Mutations in a minibinder against a Rosaceae ADP-ribosyl cyclase

The target was ADP-ribosyl cyclase/cyclic ADP-ribose hydrolase from Rosaceae, possibly a single domain of it.

Target sequence: MAVAASSSSGHYYDVFINFRGEDTRKIFVGHLYRALEQKAIHTFIDSEELRKGNDLSKLLKAIDDSRLLIVVFSENYASSTWCLKEIVKILECMDAQNQIVVPVFYQVDPSGIRKLKGSYAEAFAKHEDDSNANKEEVHGWKTTLTRATNLSGWDSRDYN

Starting 70-residue binder: MSKKILEILFVLLIVMVMNVAEEIKKMKKNKKSDDDDHDDEKEKKRKKRLKDYLKDFKKLLKAIIKALKQ

Predicted complex (target, then binder):
């Protein structure tokens, strides 16, 4: 039994969800995806199966052609180089096309992410110790995380 | 702000509320389990995470209310 993929004309997705599945898929992200689909909101979720067996260009197109992008930060998010590469692309698309990016902090502290504390410190220590690591790329991941966690600070004008 | 985006943000809010309710259930369950004598440190971390989560929820709610007043 084959399932043929189809997409909407012009805009492939209303929502793209970037997340680490091990932390969030079965509870928060699964509920979010189902609720969006029940409202006929066309949603792309990035999955390990899609990453593993599929065309990376399809993922990048989905990011490029999404109206709103939700980034779900979780405890072990930064241990996934896939998530980090995706968030770089997401912010590039936001800069180029003014897409809406909504960070969600699932059981993590935004300031801890910006300061690279806890699990984030451990993840980046591993990335930096990897002898094959591109140091410019790893630095770019850090810069991107700082930018992304400050998107929730977009409304910080209300604090002052 | 378009109607579709507001609908997406409302769905996100609802799912976040459901998640807060689940975290409260876990805190209540942990207090009454065999783990009550253990790991006050774990419970302190969970309360802190919930507090931080409620801050982010409040910010999102404020943004939606502001958008609706326009």
């Amino acid at each position: 039994m084959a399932v043929a993929a189809s997409s909407s004309s012009g805009h492939y997705y209303d929502v793209f969800i970037n997340f680490r599945g091990e932390d969030t898929r079965k509870i928060f992200v699964g509920h979010l995806y189902r609720a969006l689909e029940q409202k006929a909101i066309h949603t792309f979720i990035d999955s390990e199966e899609l990453r593993k067996g599929n065309d990376l260009s399809k993922l990048l197109k989905a990011i490029d052609d999404s109206r709103l992008l939700i980034v779900v930060f979780s405890e072990n998010y930064a241990s996934s180089t896939w998530c980090l590469k995706e968030i770089v692309k997401i912010l590039e698309c936001m800069d180029a096309q003014n897409q809406i990016v909504v960070p969600v902090f699932y059981q993590v502290d935004p300031s801890g992410i910006r300061k690279l504390k806890g699990s984030y410190a451990e993840a980046f220590a591993k990335h930096e110790d990897d002898s094959n690591a591109n140091k410019e790329e790893v630095h770019g991941w850090k810069t991107t995380l700082t930018r992304a966690t400050n998107l929730s600070g977009w409304d910080s004008r209300d604090y002052n | 702000m378009s109607k579709k985006i507001l609908e997406i943000l409302f769905v996100l809010l609802i799912v976040m509320v459901m998640n807060v309710a689940e975290e409260i259930k876990k805190m209540k369950k942990n207090k009454k389990s065999d783990d009550d004598d253990h790991d006050d440190e774990k419970e302190k971390k969970r309360k802190k995470r919930l507090k931080d989560y409620l801050k982010d929820f409040k910010k999102l709610l404020k943004a939606i209310i502001k958008a609706l007043k326009q």

All structures and outcomes described here were computed, and none was measured.

The first mutant combined L12A and K48L. In the starting design, the initial lead, L12 on helix 1 lay against target L32 and V104, and K48 on helix 2 formed a salt bridge with target D109. The change was predicted to be strongly destabilizing for binding. No reliable pose emerged. Removing nonpolar bulk and a charge pair could each have contributed.

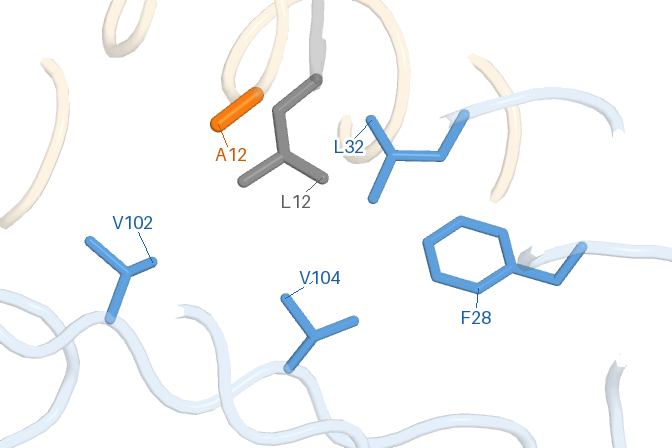
L12A (old side chain gray, new orange) with target F28, L32, V102 and V104 (blue). The close-ups each come from a single predicted structure, whose polar contacts are dashed; the discussion ignores those that don't recur across predictions.

K4Y and D56N altered a helix 1 lysine salt-bridged to target D14 and a helix 2 aspartate resting on target F105. With these mutations, the binder ended up binding worse in the model. Its placement was uncertain. Tyrosine cannot supply the positive charge that paired with D14, although asparagine may also have been responsible.

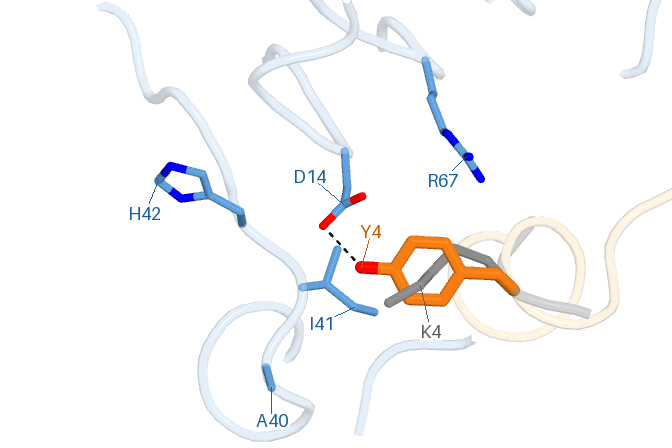
K4Y with target D14, I41 and R67.

E7A and L12I both lay in helix 1, where E7 touched target K39 and I41, and L12 touched target L32 and V104. Introducing them decreased the predicted affinity. The pose was unresolved. Isoleucine has the volume of leucine but branches nearer the backbone, so shape may have mattered, as may the loss of an acid near K39.

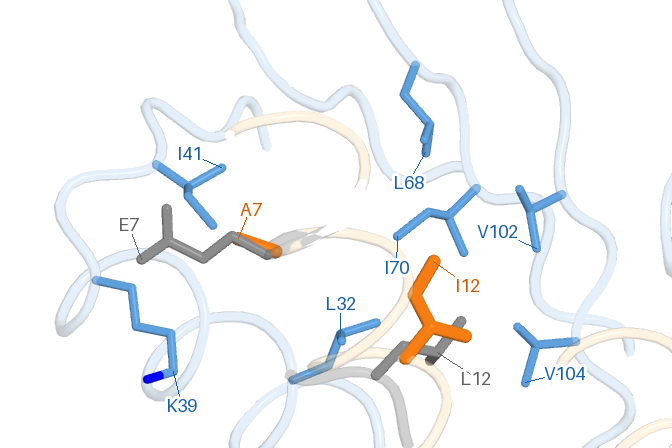
L12I and E7A with target L32, K39, I41 and V104.

I8Q and N19D replaced helix 1 residues that contacted target D14, V15, I41 and L68 (I8) and target F28 (N19). This mutant was predicted to associate far less readily than the current lead. It had no dependable pose. A polar amide probably suited the largely hydrophobic site of I8 poorly, and a charge beside F28 may have added to the cost.

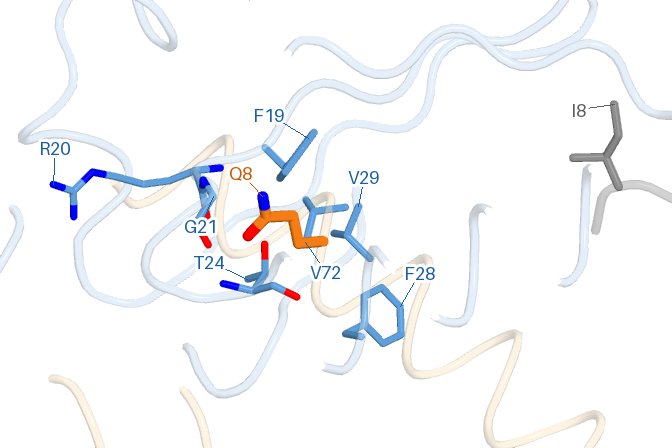
I8Q, laid onto the earlier design's pose, with target F19, F28 and V29.

N19V and D56I put branched hydrocarbons in place of polar residues touching target F28 and F105, respectively. The mutant was expected to bind less tightly than the current lead. Both new residues kept those aromatic partners, and binder I8 additionally reached target L36, so the contacts did not explain the decline.

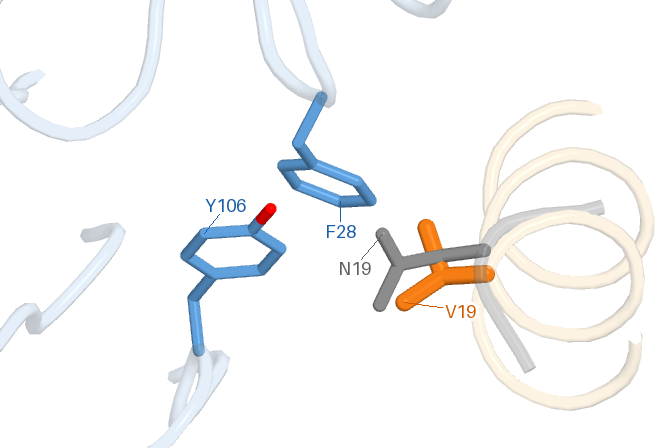
N19V with target F28 and Y106.

S2A changed a helix 1 serine that grazed target R67, and L12T changed the leucine against target L32 and V104. Together they appeared to hurt predicted binding badly. The binder could not be placed with confidence. Since S2 made so little contact, the likelier cause was the smaller, more polar threonine at a hydrophobic site.

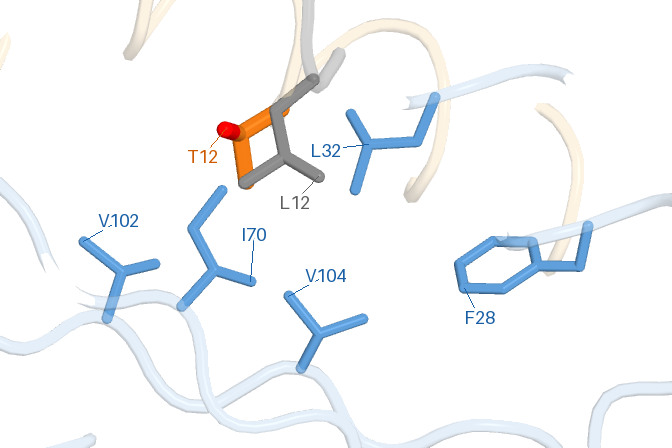
L12T with target F28, L32, I70 and V104.

The next mutant carried I5M, V15K, E23Y and D56E. Binder I5 contacted target L68 and I100, binder V15 sat against target F28, H31 and L32, E23 brushed target Q107, and D56 touched target F105. The set was computed to be strongly destabilizing for binding. No credible pose was found. Burying a lysine in place of the valine was a plausible cause, but was not tested alone.

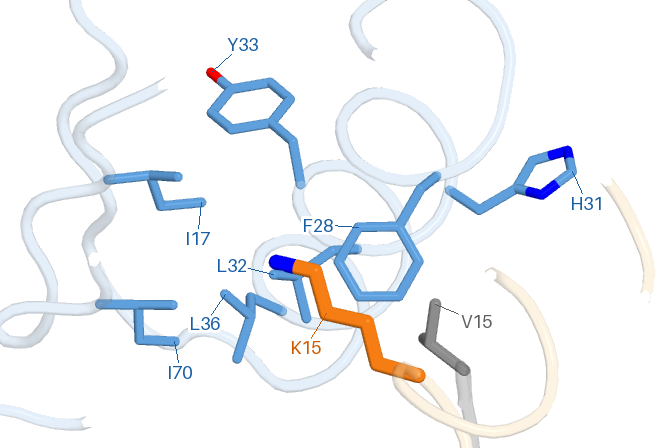
V15K, laid onto the earlier design's pose, with target F28, H31, L32 and L36.

L12Y and E23Y placed tyrosines on helix 1, replacing the leucine against target L32 and V104 and the glutamate at the edge of target Q107. Here the binder ended up with far worse predicted binding. Its position was again undefined. A bulky ring bearing a hydroxyl may not have fitted the leucine's site, though E23Y could have shared the blame.

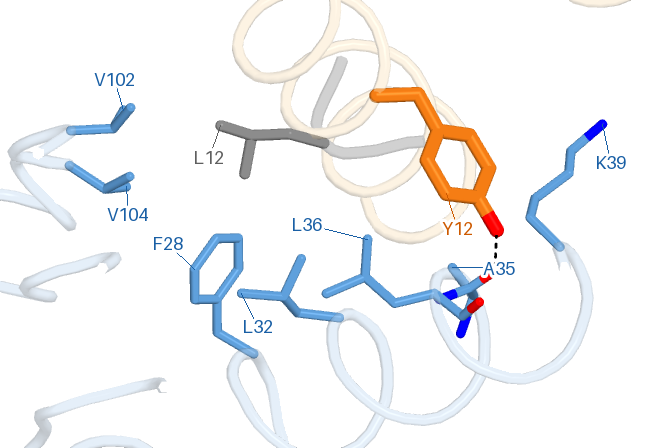
L12Y with target F28, L32, L36 and V104.

D52Y and K59F lay in helix 2, where D52 only skimmed target D109 and K59 had no persistent partner. Introducing them increased the predicted affinity, and the mutant became the current lead. Y52 lay along target Q107, V108 and D109, while F59 met target P103, F105 and S152. Binder K55 also gained target P110, and D56 gained target V104. The rings probably covered previously unused surface, and removing an acid near D109 may have helped.

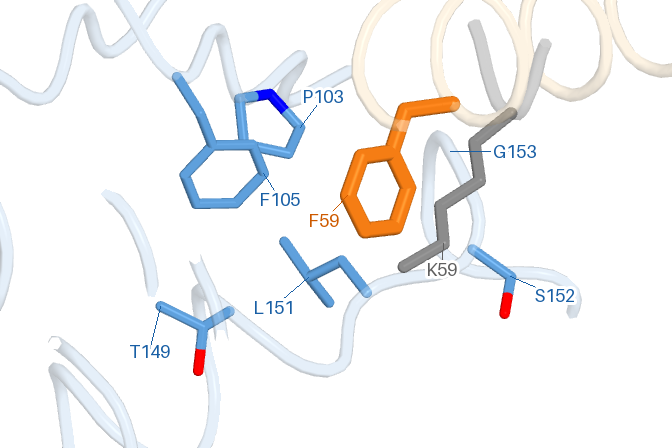
K59F, with the old binder laid onto the new pose, beside target P103, F105 and S152.

K4E and I5K changed neighbors on helix 1. In the current lead, K4 touched target D14 and R67, and I5 touched target R67 and I100. The mutant was predicted to associate far less readily. It yielded no trustworthy pose. Like-charge repulsion offered a likely reason, since the mutations would put an acid by D14 and a base by R67.

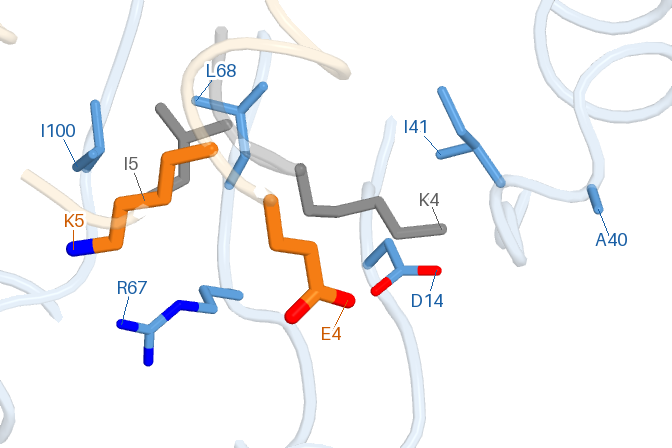
K4E and I5K with target D14, R67, L68 and I100.

E7D and N19A shortened helix 1 residues that contacted target K39 and I41 (E7) and target F28 (N19). The mutant was expected to bind more tightly and became the current lead. D7 only grazed I41, and A19 had no lasting contact. On helix 2, Y53 gained target Y106, and F59 exchanged target F105 for V102. The local contacts did not explain the gain, although alanine may have favored the helix.

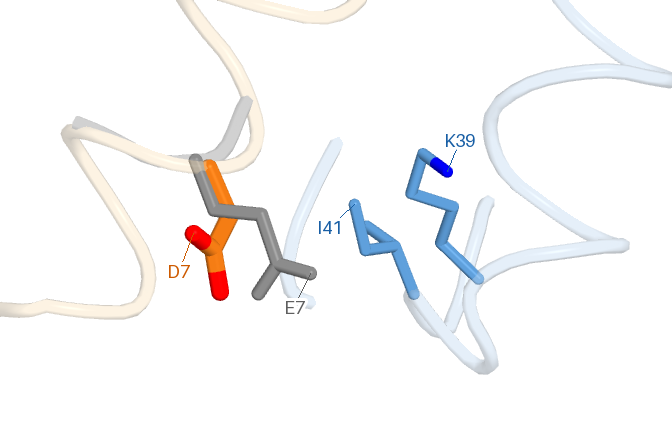
E7D with target K39 and I41.

M1S changed the N-terminal residue, which had no regular target contact, and V11T changed a helix 1 valine against target A35, L36 and K39. The pair appeared to help predicted binding and was carried forward. S1 brushed target R67, while T11 kept A35 and L36 and formed a hydrogen bond to K39. Threonine probably suited this boundary between nonpolar and charged surface because it adds a hydroxyl while retaining valine's shape.

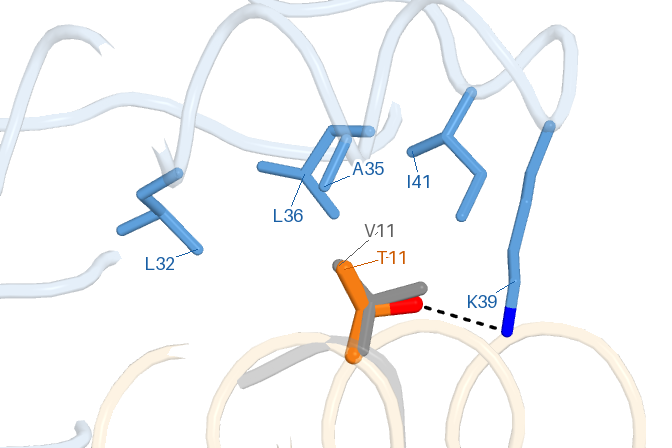
V11T with target A35, L36 and K39.

I14Q, M16T, R49Y and K55H spanned both helices. Binder I14 had no stable partner, M16 touched target F28, R49 touched target Q107, and K55 lay on target P110 near the like-charged R114. The set was computed to be stabilizing for binding and gave the new lead. Q14 and T16 made only marginal contact with target K39 and F28, respectively, Y49 kept Q107, and H55 met target F105 as well as P110. A mostly neutral histidine may have relieved repulsion from R114, but its contribution was not isolated.

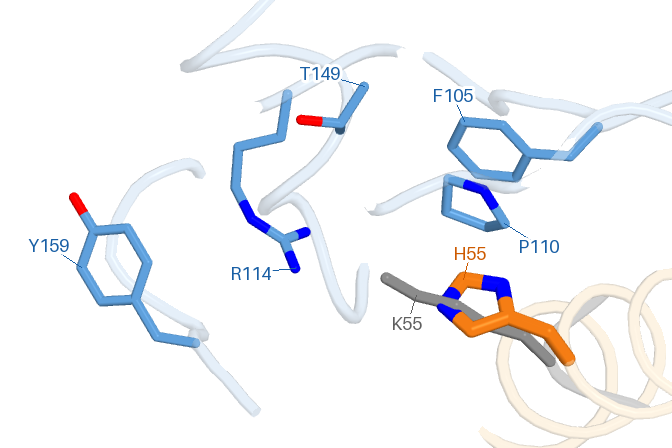
K55H with target F105, P110 and R114.

K4R altered the lysine salt-bridged to target D14, and K48M altered a helix 2 lysine that by then had no consistent partner. With these, the binder ended up with about the same predicted binding, and the current lead was retained. R4 preserved the salt bridge and added target I41, binder I5 gained target L68, and M48 remained unengaged. Either basic residue apparently served at position 4.

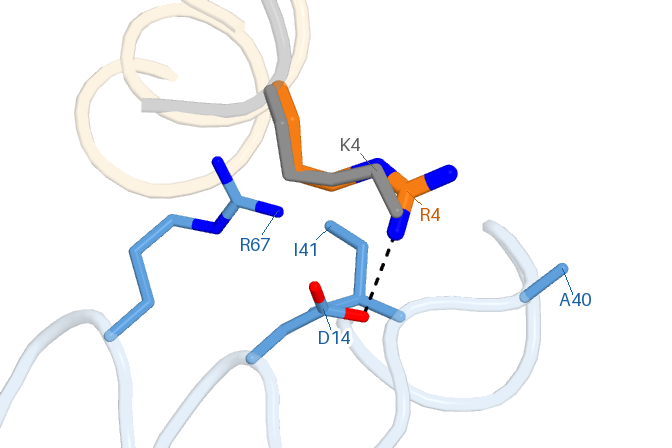
K4R with target D14, I41 and R67.

T11F, L12I, T16F and Q70V were made together. T11 lay on target A35 and L36 and hydrogen-bonded to K39, and L12 contacted target F28, L32 and V104. T16 and the C-terminal Q70 grazed target F28 and W154, respectively. Introducing the mutations sharply decreased the predicted affinity. The pose shifted: F11 lacked the hydrogen bond, F16 met F28 and V104, I12 made only glancing contacts, and V70 made no steady ones. Despite some gains elsewhere, binder I8 lost target L68, and binder V15 lost target F28 and H31. The added rings may have pushed helix 1 out of its seat.

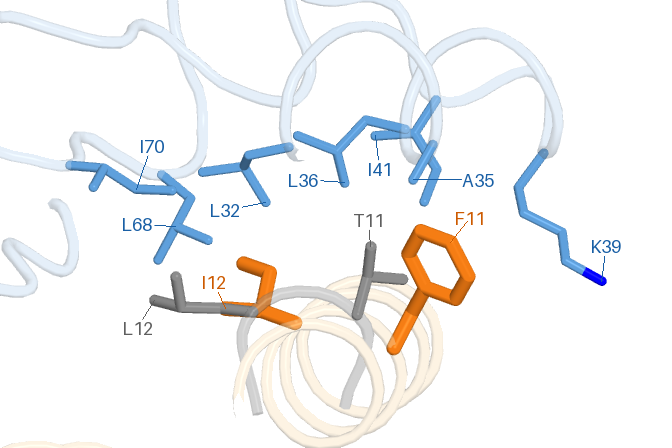
T11F and L12I with target L32, A35, L36 and K39.

Y49F and D56H lay in helix 2. Y49 touched target Q107, while D56 contacted target V104 and F105 and hydrogen-bonded to the F105 backbone. The mutant was predicted to associate far less readily than the current lead. F49 kept Q107, but H56 kept only V104. Binder Y53 lost its hydrogen bond to Q107, K66 lost target W154, and H55 traded F105 for W154. Losing the backbone hydrogen bond probably disturbed helix 2, although a role for the Y49 hydroxyl could not be excluded.

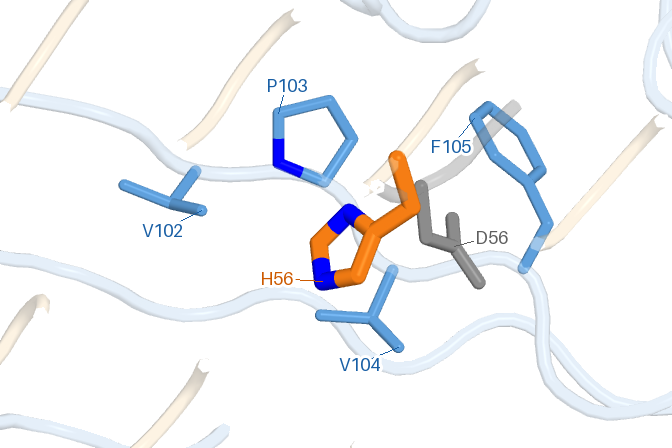
D56H with target P103, V104 and F105.

L12M and Y52N replaced the leucine against target F28, L32 and V104 and the tyrosine along target Q107, V108 and D109. The mutant was expected to bind less tightly than the current lead. M12 contacted target I70 and V102 instead. N52 touched V108 and hydrogen-bonded to its backbone, while binder Y53 lost its bond to Q107. The new hydrogen bond apparently did not offset the loss of the leucine and tyrosine contacts.

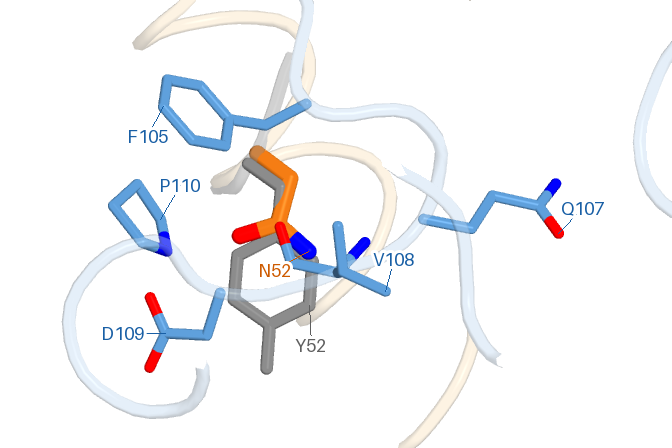
Y52N with target Q107, V108 and D109.

The best design overall carried M1S, E7D, V11T, I14Q, M16T, N19A, R49Y, D52Y, K55H and K59F. It was predicted to bind far better than the starting design, with a confidently modelled interface.

Final binder sequence: SSKKILDILFTLLQVTVMAVAEEIKKMKKNKKSDDDDHDDEKEKKRKKYLKYYLHDFKFLLKAIIKALKQ

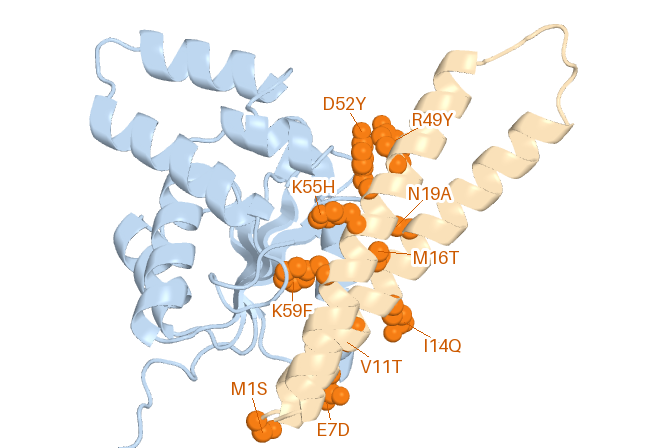
The final complex, with the target in pale blue, the binder in pale orange and side chains differing from the start as orange spheres.

On helix 1, the predictions favored aliphatic residues at binder positions 5, 8, 12 and 15, facing a hydrophobic target surface that included F28, L32, L36, L68, I100 and V104. Leucine appeared preferred at position 12, since every mutant replacing it fared worse, though each carried other mutations. The margins suited lysine or arginine at position 4, opposite target D14, and threonine at position 11, beside target K39.

On helix 2, they favored aromatic residues at positions 52 and 59, covering target Q107 to D109 and the patch around P103 and S152. Aspartate at position 56 bonded to the target F105 backbone, with H55 against target F105 and P110. Binder Y49, Y53 and helix 1 residue E23 gathered around target Q107, while A63, K66 and A67 covered target W154, and K66 paired with target D158. With the caveat that no mutation was tested alone, the predictions argued against polar or charged replacements in the hydrophobic face of helix 1, large rings at positions 11 and 12, like charges opposite target D14 or R67, and replacement of binder D56.